The binder in this design run covers a helix and several neighboring loops, including the C-terminal tail, of a gamma-glutamylcyclotransferase family protein from Saccharophagus degradans. It is a 74-residue minibinder with four strands and two helices. All structures and binding changes here are computed, not measured.

The target sequence: MLSHNNKDALMTTSQDKRKHYYFTWGTLKQGFPNHDANKEVLGDLIGKFTTVKPLSLIVPLASFCPNKGCRFVHRIGALTEKTLSQSAKLKGEVYLISEAGLAQLDKLENYDPKSTTNSYVRKTIDLANDATGEVINAYIYFINDAEKYEALLQVKQAEIVPEYTLDMARGKYKPCCEANSNHQGPHDELPFPTLPDKNYAI

The starting binder: MLKRKIKIVIVDKNDGFYAVVLVNDDLVYIGKVDPDGKIYESYDEELLKKYFGDEVEEFLKSILEVVKEYLKRR

In silico complex, binder last:
Amino acid sequence: MLSHNNKDALMTTSQDKRKHYYFTWGTLKQGFPNHDANKEVLGDLIGKFTTVKPLSLIVPLASFCPNKGCRFVHRIGALTEKTLSQSAKLKGEVYLISEAGLAQLDKLENYDPKSTTNSYVRKTIDLANDATGEVINAYIYFINDAEKYEALLQVKQAEIVPEYTLDMARGKYKPCCEANSNHQGPHDELPFPTLPDKNYAI
Amino acid sequence: MLKRKIKIVIVDKNDGFYAVVLVNDDLVYIGKVDPDGKIYESYDEELLKKYFGDEVEEFLKSILEVVKEYLKRR
């Protein structure tokens, strides 16, 4: 019987082996509702990190499904680069993600670099390791349009937080629009912004 | 009888406004209204049914009347 081990090794390219730092602050974190289902996408956990600069993680006090009034099982966070009066350094986790994992996250977040209508935009930021202080540069997703969440802040129906907590995740309830994954991205990263298909002229 | 404290808050923006509706401090509705009068609304159907039952459509229409009136005054 002939071995074929050498053929498999020859198929690997340098780009297929490339790894990146990826920062998650929401329900993809360890112990959070979406972590276990996405372990293969995330790759190896590097550790707990905090952003070097303050960011605005806006968390509404209530949950909406953006389509047909479905409820998510958690309060949906929206992370914006905009400097707001209550911006804070954001805590989260860094993973060593493969190119394939990153491509899968781009699909989940509805990010295409050639599009202007993305729900989220992938960028890089500087992060400090909580244990060592070492600074790294990592990928992160920002909401493309935070205007709806800013409006909720103005009417005191959202808050800016330095950490997305398990209480915010709740974890007990499936979306009322059937418990499938047709929504783009993890539930906590879905933007609040998809309006019902009702359009009115006044 | 269940008491329903309804609060409608307008948040002005340069290119229109948001209408935010609370019932007993629960967020039930948010709508973006463009300068040309188009409305992009999002609402919690389950929570609206809890508060309004068969009257949900009538309540949504009343929100639109408030939006129309505010748009006239802008």
């Amino acid at each position: 019987m002939l071995s074929h081990n050498n053929k498999d090794a020859l198929m690997t390219t340098s780009q297929d082996k490339r790894k990146h730092y990826y920062f998650t602050w929401g329900t993809l974190k360890q112990g959070f509702p979406n972590h276990d289902a996405n372990k293969e996408v995330l790759g190896d956990l590097i550790g707990k990190f905090t952003t070097v600069k303050p960011l605005s993680l806006i968390v509404p006090l209530a949950s909406f499904c953006p389509n047909k009034g479905c409820r998510f099982v958690h309060r949906i966070g929206a992370l914006t680069e905009k400097t707001l009066s209550q911006s804070a350094k954001l805590k989260g986790e860094v993973y060593l993600i493969s190119e394939a994992g990153l491509a899968q996250l781009d699909k989940l977040e509805n990010y295409d670099p050639k599009s202007t209508t993305n729900s989220y935009v992938r960028k890089t930021i500087d992060l400090a390791n909580d244990a060592t202080g070492e600074v790294i540069n990592a990928y992160i997703y920002f909401i493309n349009d935070a205007e709806k969440y800013e409006a909720l802040l103005q009417v005191k129906q959202a808050e800016i937080v330095p950490e997305y907590t398990l209480d915010m995740a709740r974890g007990k309830y499936k979306p009322c629009c059937e418990a499938n994954s047709n929504h783009q991205g993890p539930h906590d990263e879905l933007p609040f912004p998809t309006l019902p298909d009702k359009n009115y002229a006044i | 009888m269940l008491k329903r404290k309804i609060k409608i808050v307008i948040v002005d923006k340069n290119d229109g406004f948001y209408a935010v509706v609370l019932v007993n401090d629960d967020l039930v509705y948010i709508g973006k209204v463009d300068p040309d009068g188009k409305i992009y609304e999002s609402y919690d159907e389950e929570l609206l049914k809890k508060y309004f039952g068969d009257e949900v459509e009538e309540f949504l229409k009343s929100i639109l009347e408030v939006v129309k009136e505010y748009l006239k005054r802008r």

Each candidate mutates the running best, initially this starting binder, and is compared with it.

## Val11 and Glu46

V11A with E46I: keep or toss? Toss; predicted binding is far worse. The binder's Val11, on strand 1, rests against target Ala151, while Glu46, on helix 1, forms a salt bridge with target Arg71. Alanine offers less packing surface and isoleucine has no charge, so either could be responsible. The candidate has no reliable pose to inspect.

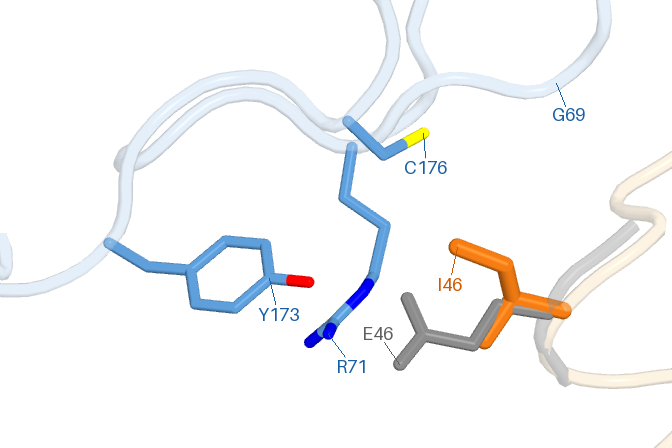
E46I overlaid on the earlier pose near target Arg71 and Tyr173, with the old side chain gray, the new one orange and target residues blue. The close-ups each come from a single predicted structure, whose polar contacts are dashed; some don't hold up in repeat predictions, and the text doesn't count them.

## Lys32 and Glu41

Do K32L and E41L weaken or strengthen the grip? They weaken it sharply in the prediction. The binder's Lys32, on strand 3, pairs with target Glu147, and Glu41, on strand 4, grazes the target's tail. Two charged side chains become greasy ones, but with no convincing placement for the result, the blame cannot be divided.

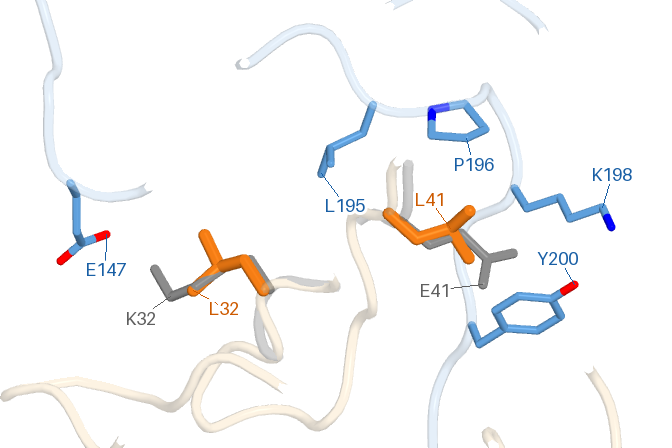
K32L and E41L overlaid on the earlier pose near target Glu147, Pro196 and Tyr200.

## Leu22 and Glu45

Will the target be bound less tightly after L22K and E45M? Yes, much less tightly, the model predicts. Leu22, on binder strand 2, lies against target Gln157, and Glu45, on helix 1, against target Lys68. One site gains a charge and the other loses one. The new contacts are unknown because the docking is too uncertain.

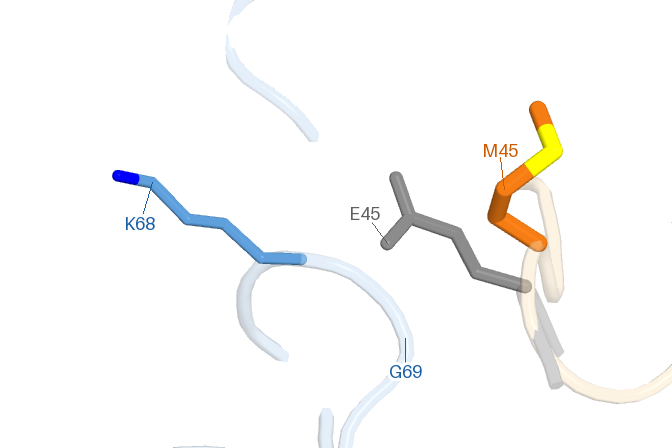
E45M overlaid on the earlier pose beside target Lys68 and Gly69.

## Lys13 and Ser42

Are K13P and S42A worth keeping? No; computed binding falls steeply, leaving no trustworthy pose. The binder's loop residue Lys13 leans on target Glu147, while Ser42, on strand 4, only brushes target Phe64 and its surroundings. Proline could distort the loop by restricting its backbone, though this pair cannot establish that.

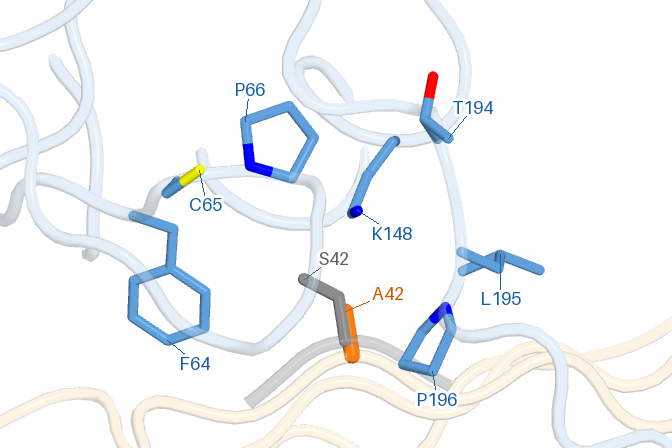
S42A overlaid on the earlier pose among target Phe64, Pro66 and Pro196.

## Tyr18 and Asp44

Do Y18K and D44S loosen or tighten the hold? They loosen it greatly in the model, which cannot place the binder with confidence. Tyr18, on binder strand 2, hydrogen-bonds to target Glu147 and covers Lys148 and Ala151 too. Lysine lacks that broad ring, a plausible cost, but the binder's loop residue Asp44, which touches target Phe64, also changes.

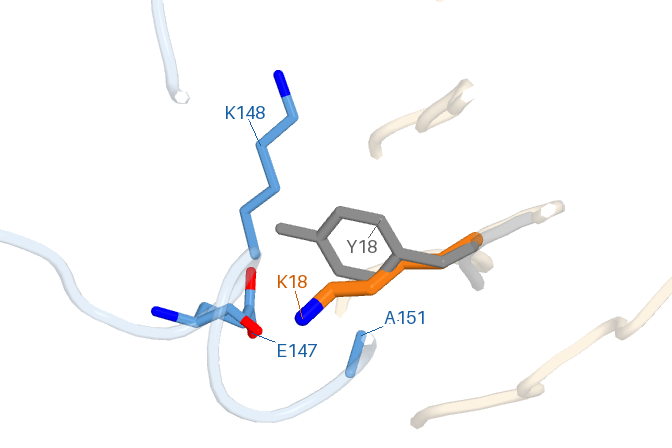
Y18K overlaid on the earlier pose against target Glu147, Lys148 and Ala151.

## Tyr29

Is binding looser after Y29V? No, it is predicted to be about as tight. Tyr29, on binder strand 3, hardly reaches target Phe64, and valine makes no lasting contact as the pose shifts. This ring seems to contribute little. The starting binder remains the running best.

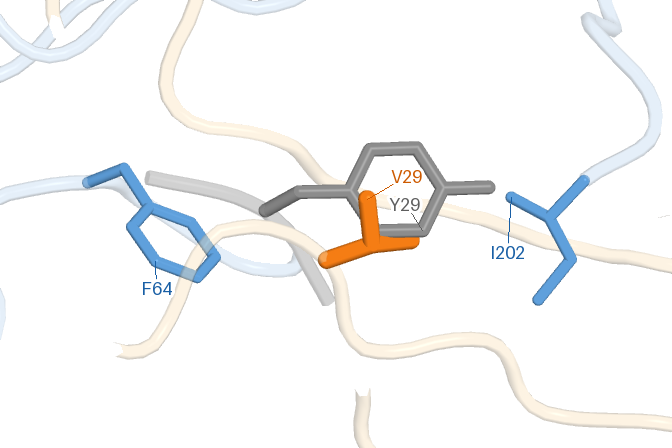
Y29V with target Phe64 and Ile202.

## Ile39

I39F: keep or toss? Either would do, as predicted binding hardly moves, and it is not carried forward. On binder strand 4, phenylalanine preserves isoleucine's backbone hydrogen bond and packing with target Tyr200, and also reaches target Ile202. Other changes may cancel that gain: binder Lys13 pairs with target Glu150, but binder Lys32 loses its salt bridge and binder Asp15 approaches the like-charged target Asp145.

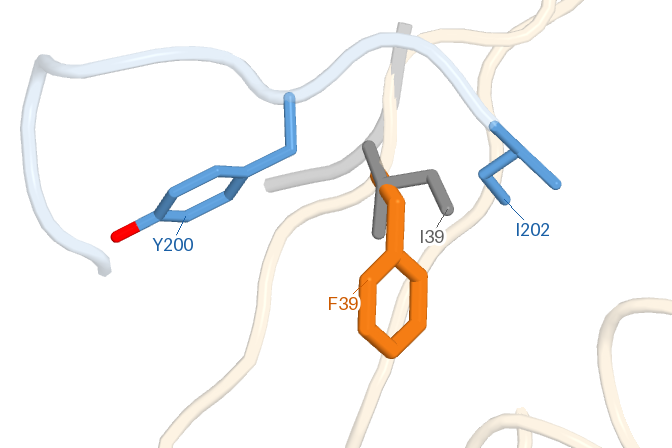
I39F beside target Tyr200 and Ile202.

## Lys32

Does K32E weaken or strengthen the grip? It strengthens the predicted grip and becomes the running best. The charge reversal removes the salt bridge to target Glu147, and the new glutamate has no steady partner. However, the binder shifts, and its Asn14 now packs against Glu147 and hydrogen-bonds to it through both backbone and side chain. That arrangement apparently outweighs the lost bridge and the contacts that binder Leu27 and Ile30 give up with target Leu152.

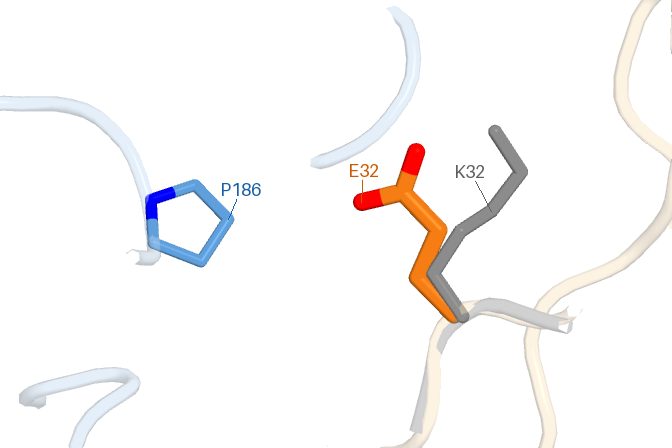
K32E near target Pro186, with the old binder overlaid on the new pose.

## Val20 and Val23

Will the target be held less tightly after V20I and V23T? Yes, far less tightly by the calculation, with no dependable pose. Both sit on binder strand 2, where Val20 meets target Val155 and Val23 has no regular target contact. Isoleucine adds bulk at the interface, while threonine adds polarity that could unsettle the binder's fold.

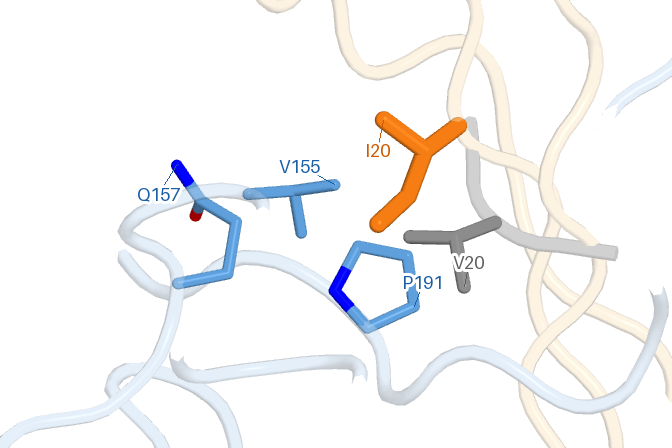
V20I near target Val155 and Gln157.

## Val11 and Arg73

Should V11S and R73K stay? No; predicted binding is much poorer. Binder Val11 packs against target Ala151 and Gln154. Serine still touches Ala151 but swaps the Gln154 packing for a hydrogen bond. In the shifted pose, binder Leu27 regains target Leu152, while binder Asn14 stops packing on target Glu147. Neither residue at position 73, on helix 2, holds the target, so the smaller, polar serine is the likelier cause.

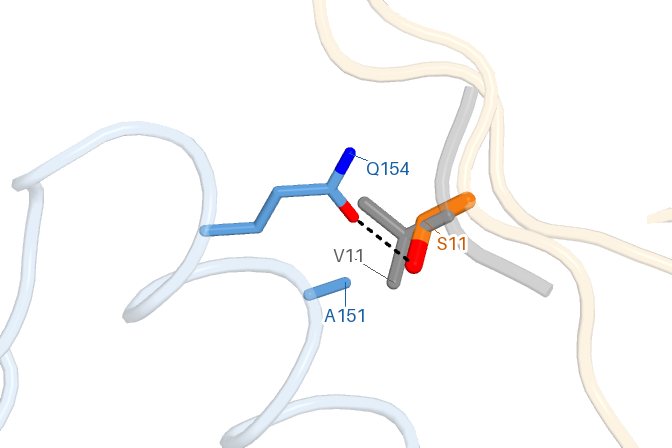
V11S beside target Ala151 and Gln154, with the old binder overlaid on the new pose.

## Lys5 and Val20

Do K5D and V20I loosen or tighten the hold? They tighten it in the model, and both enter the running best. Binder Ile20 spans target Ala151 and Val155, where valine reached only Val155, and a shift returns binder Leu27 to target Leu152. Loop position 5 makes no steady contact before or after. Fuller hydrophobic packing is an attractive explanation, though K5D may contribute. The result also casts suspicion on V23T in the earlier pairing with V20I.

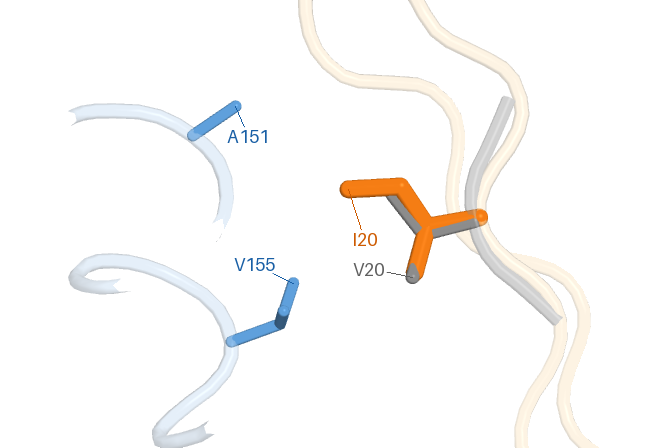
V20I against target Ala151 and Val155, with the old binder overlaid on the new pose.

## Leu22

Is binding looser after L22K alone? Yes, it is predicted to be far looser. Lysine touches target Gln157 just as leucine does, so the contacts do not explain the drop. A positive charge may be poorly accommodated here, which would also fit the earlier L22K pair.

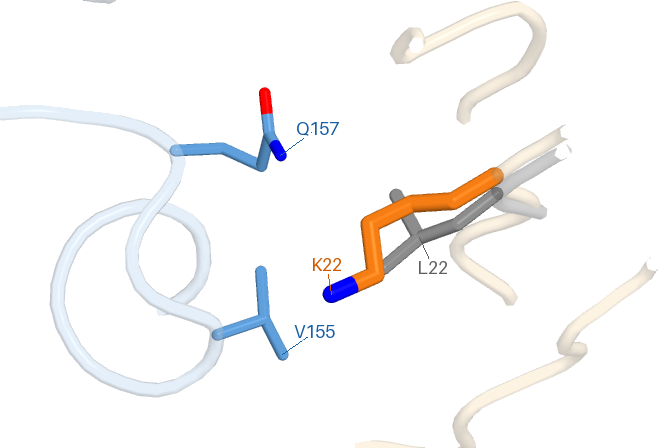
L22K near target Val155 and Gln157.

## Tyr43

Y43W: keep or toss? It is a toss-up, with computed binding about the same, so tyrosine stays. On binder strand 4, the larger ring trades target Lys68 for target His183. The pose moves, and binder Glu32 finds a salt bridge with target Lys148, for no clear net benefit.

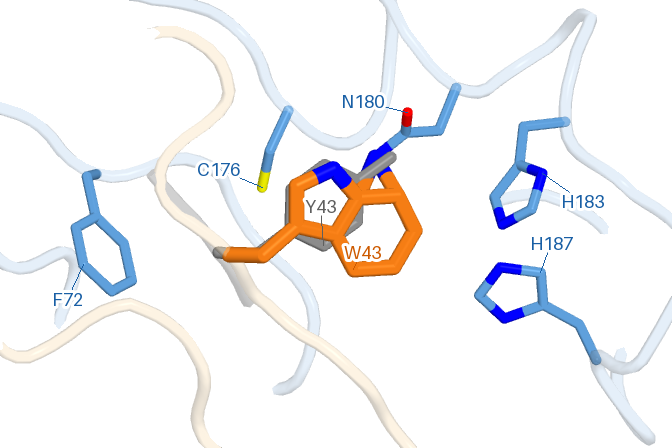
Y43W near target Phe72, His183 and His187, with the old binder overlaid on the new pose.

## Leu22 again

Does L22T weaken or strengthen the grip? Neither; the predicted grip is essentially unchanged, and leucine stays. Threonine keeps the contact with target Gln157, although the binder shifts and its Asn14 no longer packs against target Glu147. Since a small polar residue is tolerated, lysine's problem is probably its charge or length.

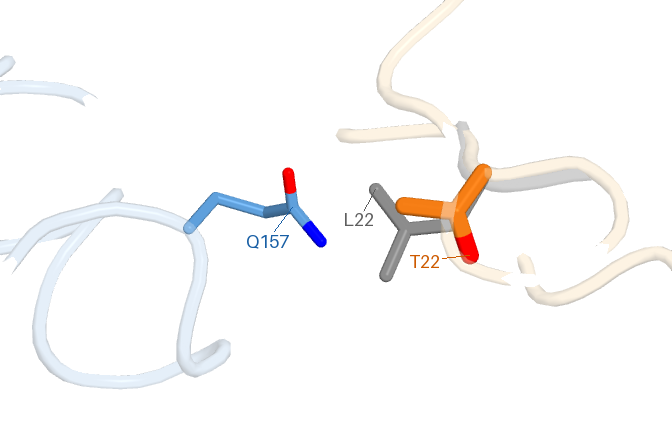
L22T beside target Gln157, with the old binder overlaid on the new pose.

## Asp26 and Ser42

Will the target be bound less tightly after D26E and S42A? No, more tightly in the prediction, and both join the running best. On binder strand 3, Glu26 just reaches target Arg71 and Tyr173, whereas the shorter aspartate had no steady contact. Binder Ala42 sits against target Phe64, as serine did. Next door, binder Tyr43 and Glu45 gain backbone hydrogen bonds to target Cys70 and Gly69, respectively, and Tyr43 packs on Gly69. Closer backbone pairing may explain the gain, but neither mutation can claim it alone.

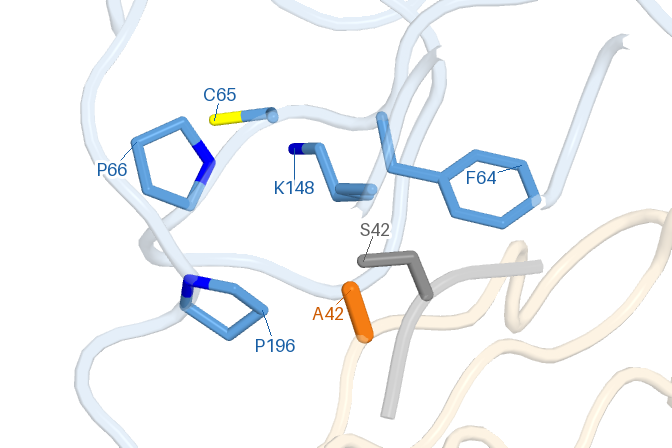
S42A among target Phe64, Cys65 and Pro66.

## Ile30 and Ile63

Are I30M and I63L worth keeping? They make little difference to predicted binding and are left out. On binder strand 3, flexible Met30 keeps isoleucine's contact with target Lys148 and adds Leu152, while binder Ala42 picks up target Phe192. Position 63, on helix 2, stays off the interface. The extra contacts bring no evident reward.

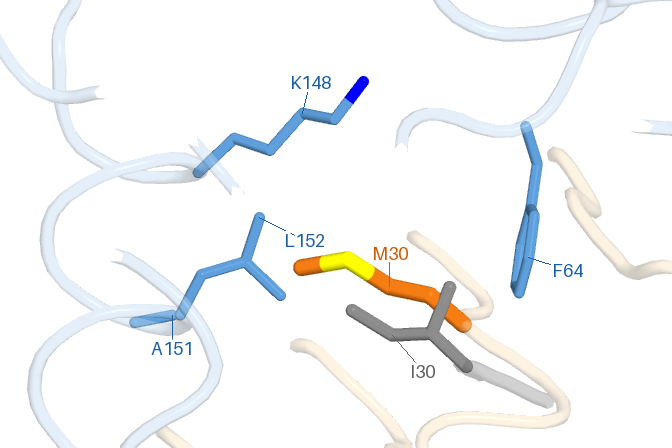
I30M near target Lys148 and Leu152.

## What this target wants

The best design overall carries K5D, V20I, D26E, K32E and S42A. It has a confidently modelled interface and is predicted to bind far better than the start.

Its sequence: MLKRDIKIVIVDKNDGFYAIVLVNDELVYIGEVDPDGKIYEAYDEELLKKYFGDEVEEFLKSILEVVKEYLKRR

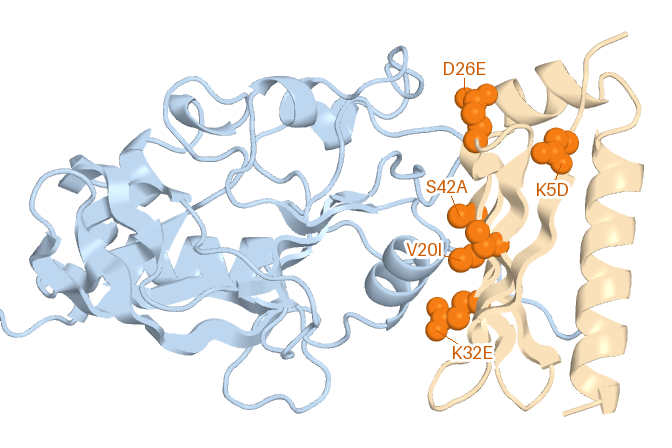
The final complex, with the target pale blue, the binder pale orange and the mutated side chains as orange spheres.

Along the target's helix, the predictions favor hydrophobic side chains: binder Val9, Val11 and Ile20 cover target Ala151 and Val155, and binder Leu27 meets target Leu152 and Phe64. Target Glu147 seems better served by the hydrogen bonds of binder Asn14, with binder Tyr18 packed alongside, than by a salt bridge from position 32. Binder position 22 accepts uncharged leucine or threonine.

At the target's loops, the favored design relies on backbone pairing. Binder Gly37 and Ile39 bond to target Ile202 and Tyr200, whose side chains meet binder Val67 and Leu64. Binder Tyr43 and Glu45 pair with target Cys70 and Gly69, beside a small Ala42 against target Phe64. Acidic binder residues Asp44 and Glu46 complement target Arg71 and Lys174.

The clearest thing to avoid is lysine at binder position 22. With less certainty, because they were tested only in pairs, the predictions also discourage shrinking Val11, replacing the Tyr18 ring, and placing proline at 13 or threonine at 23.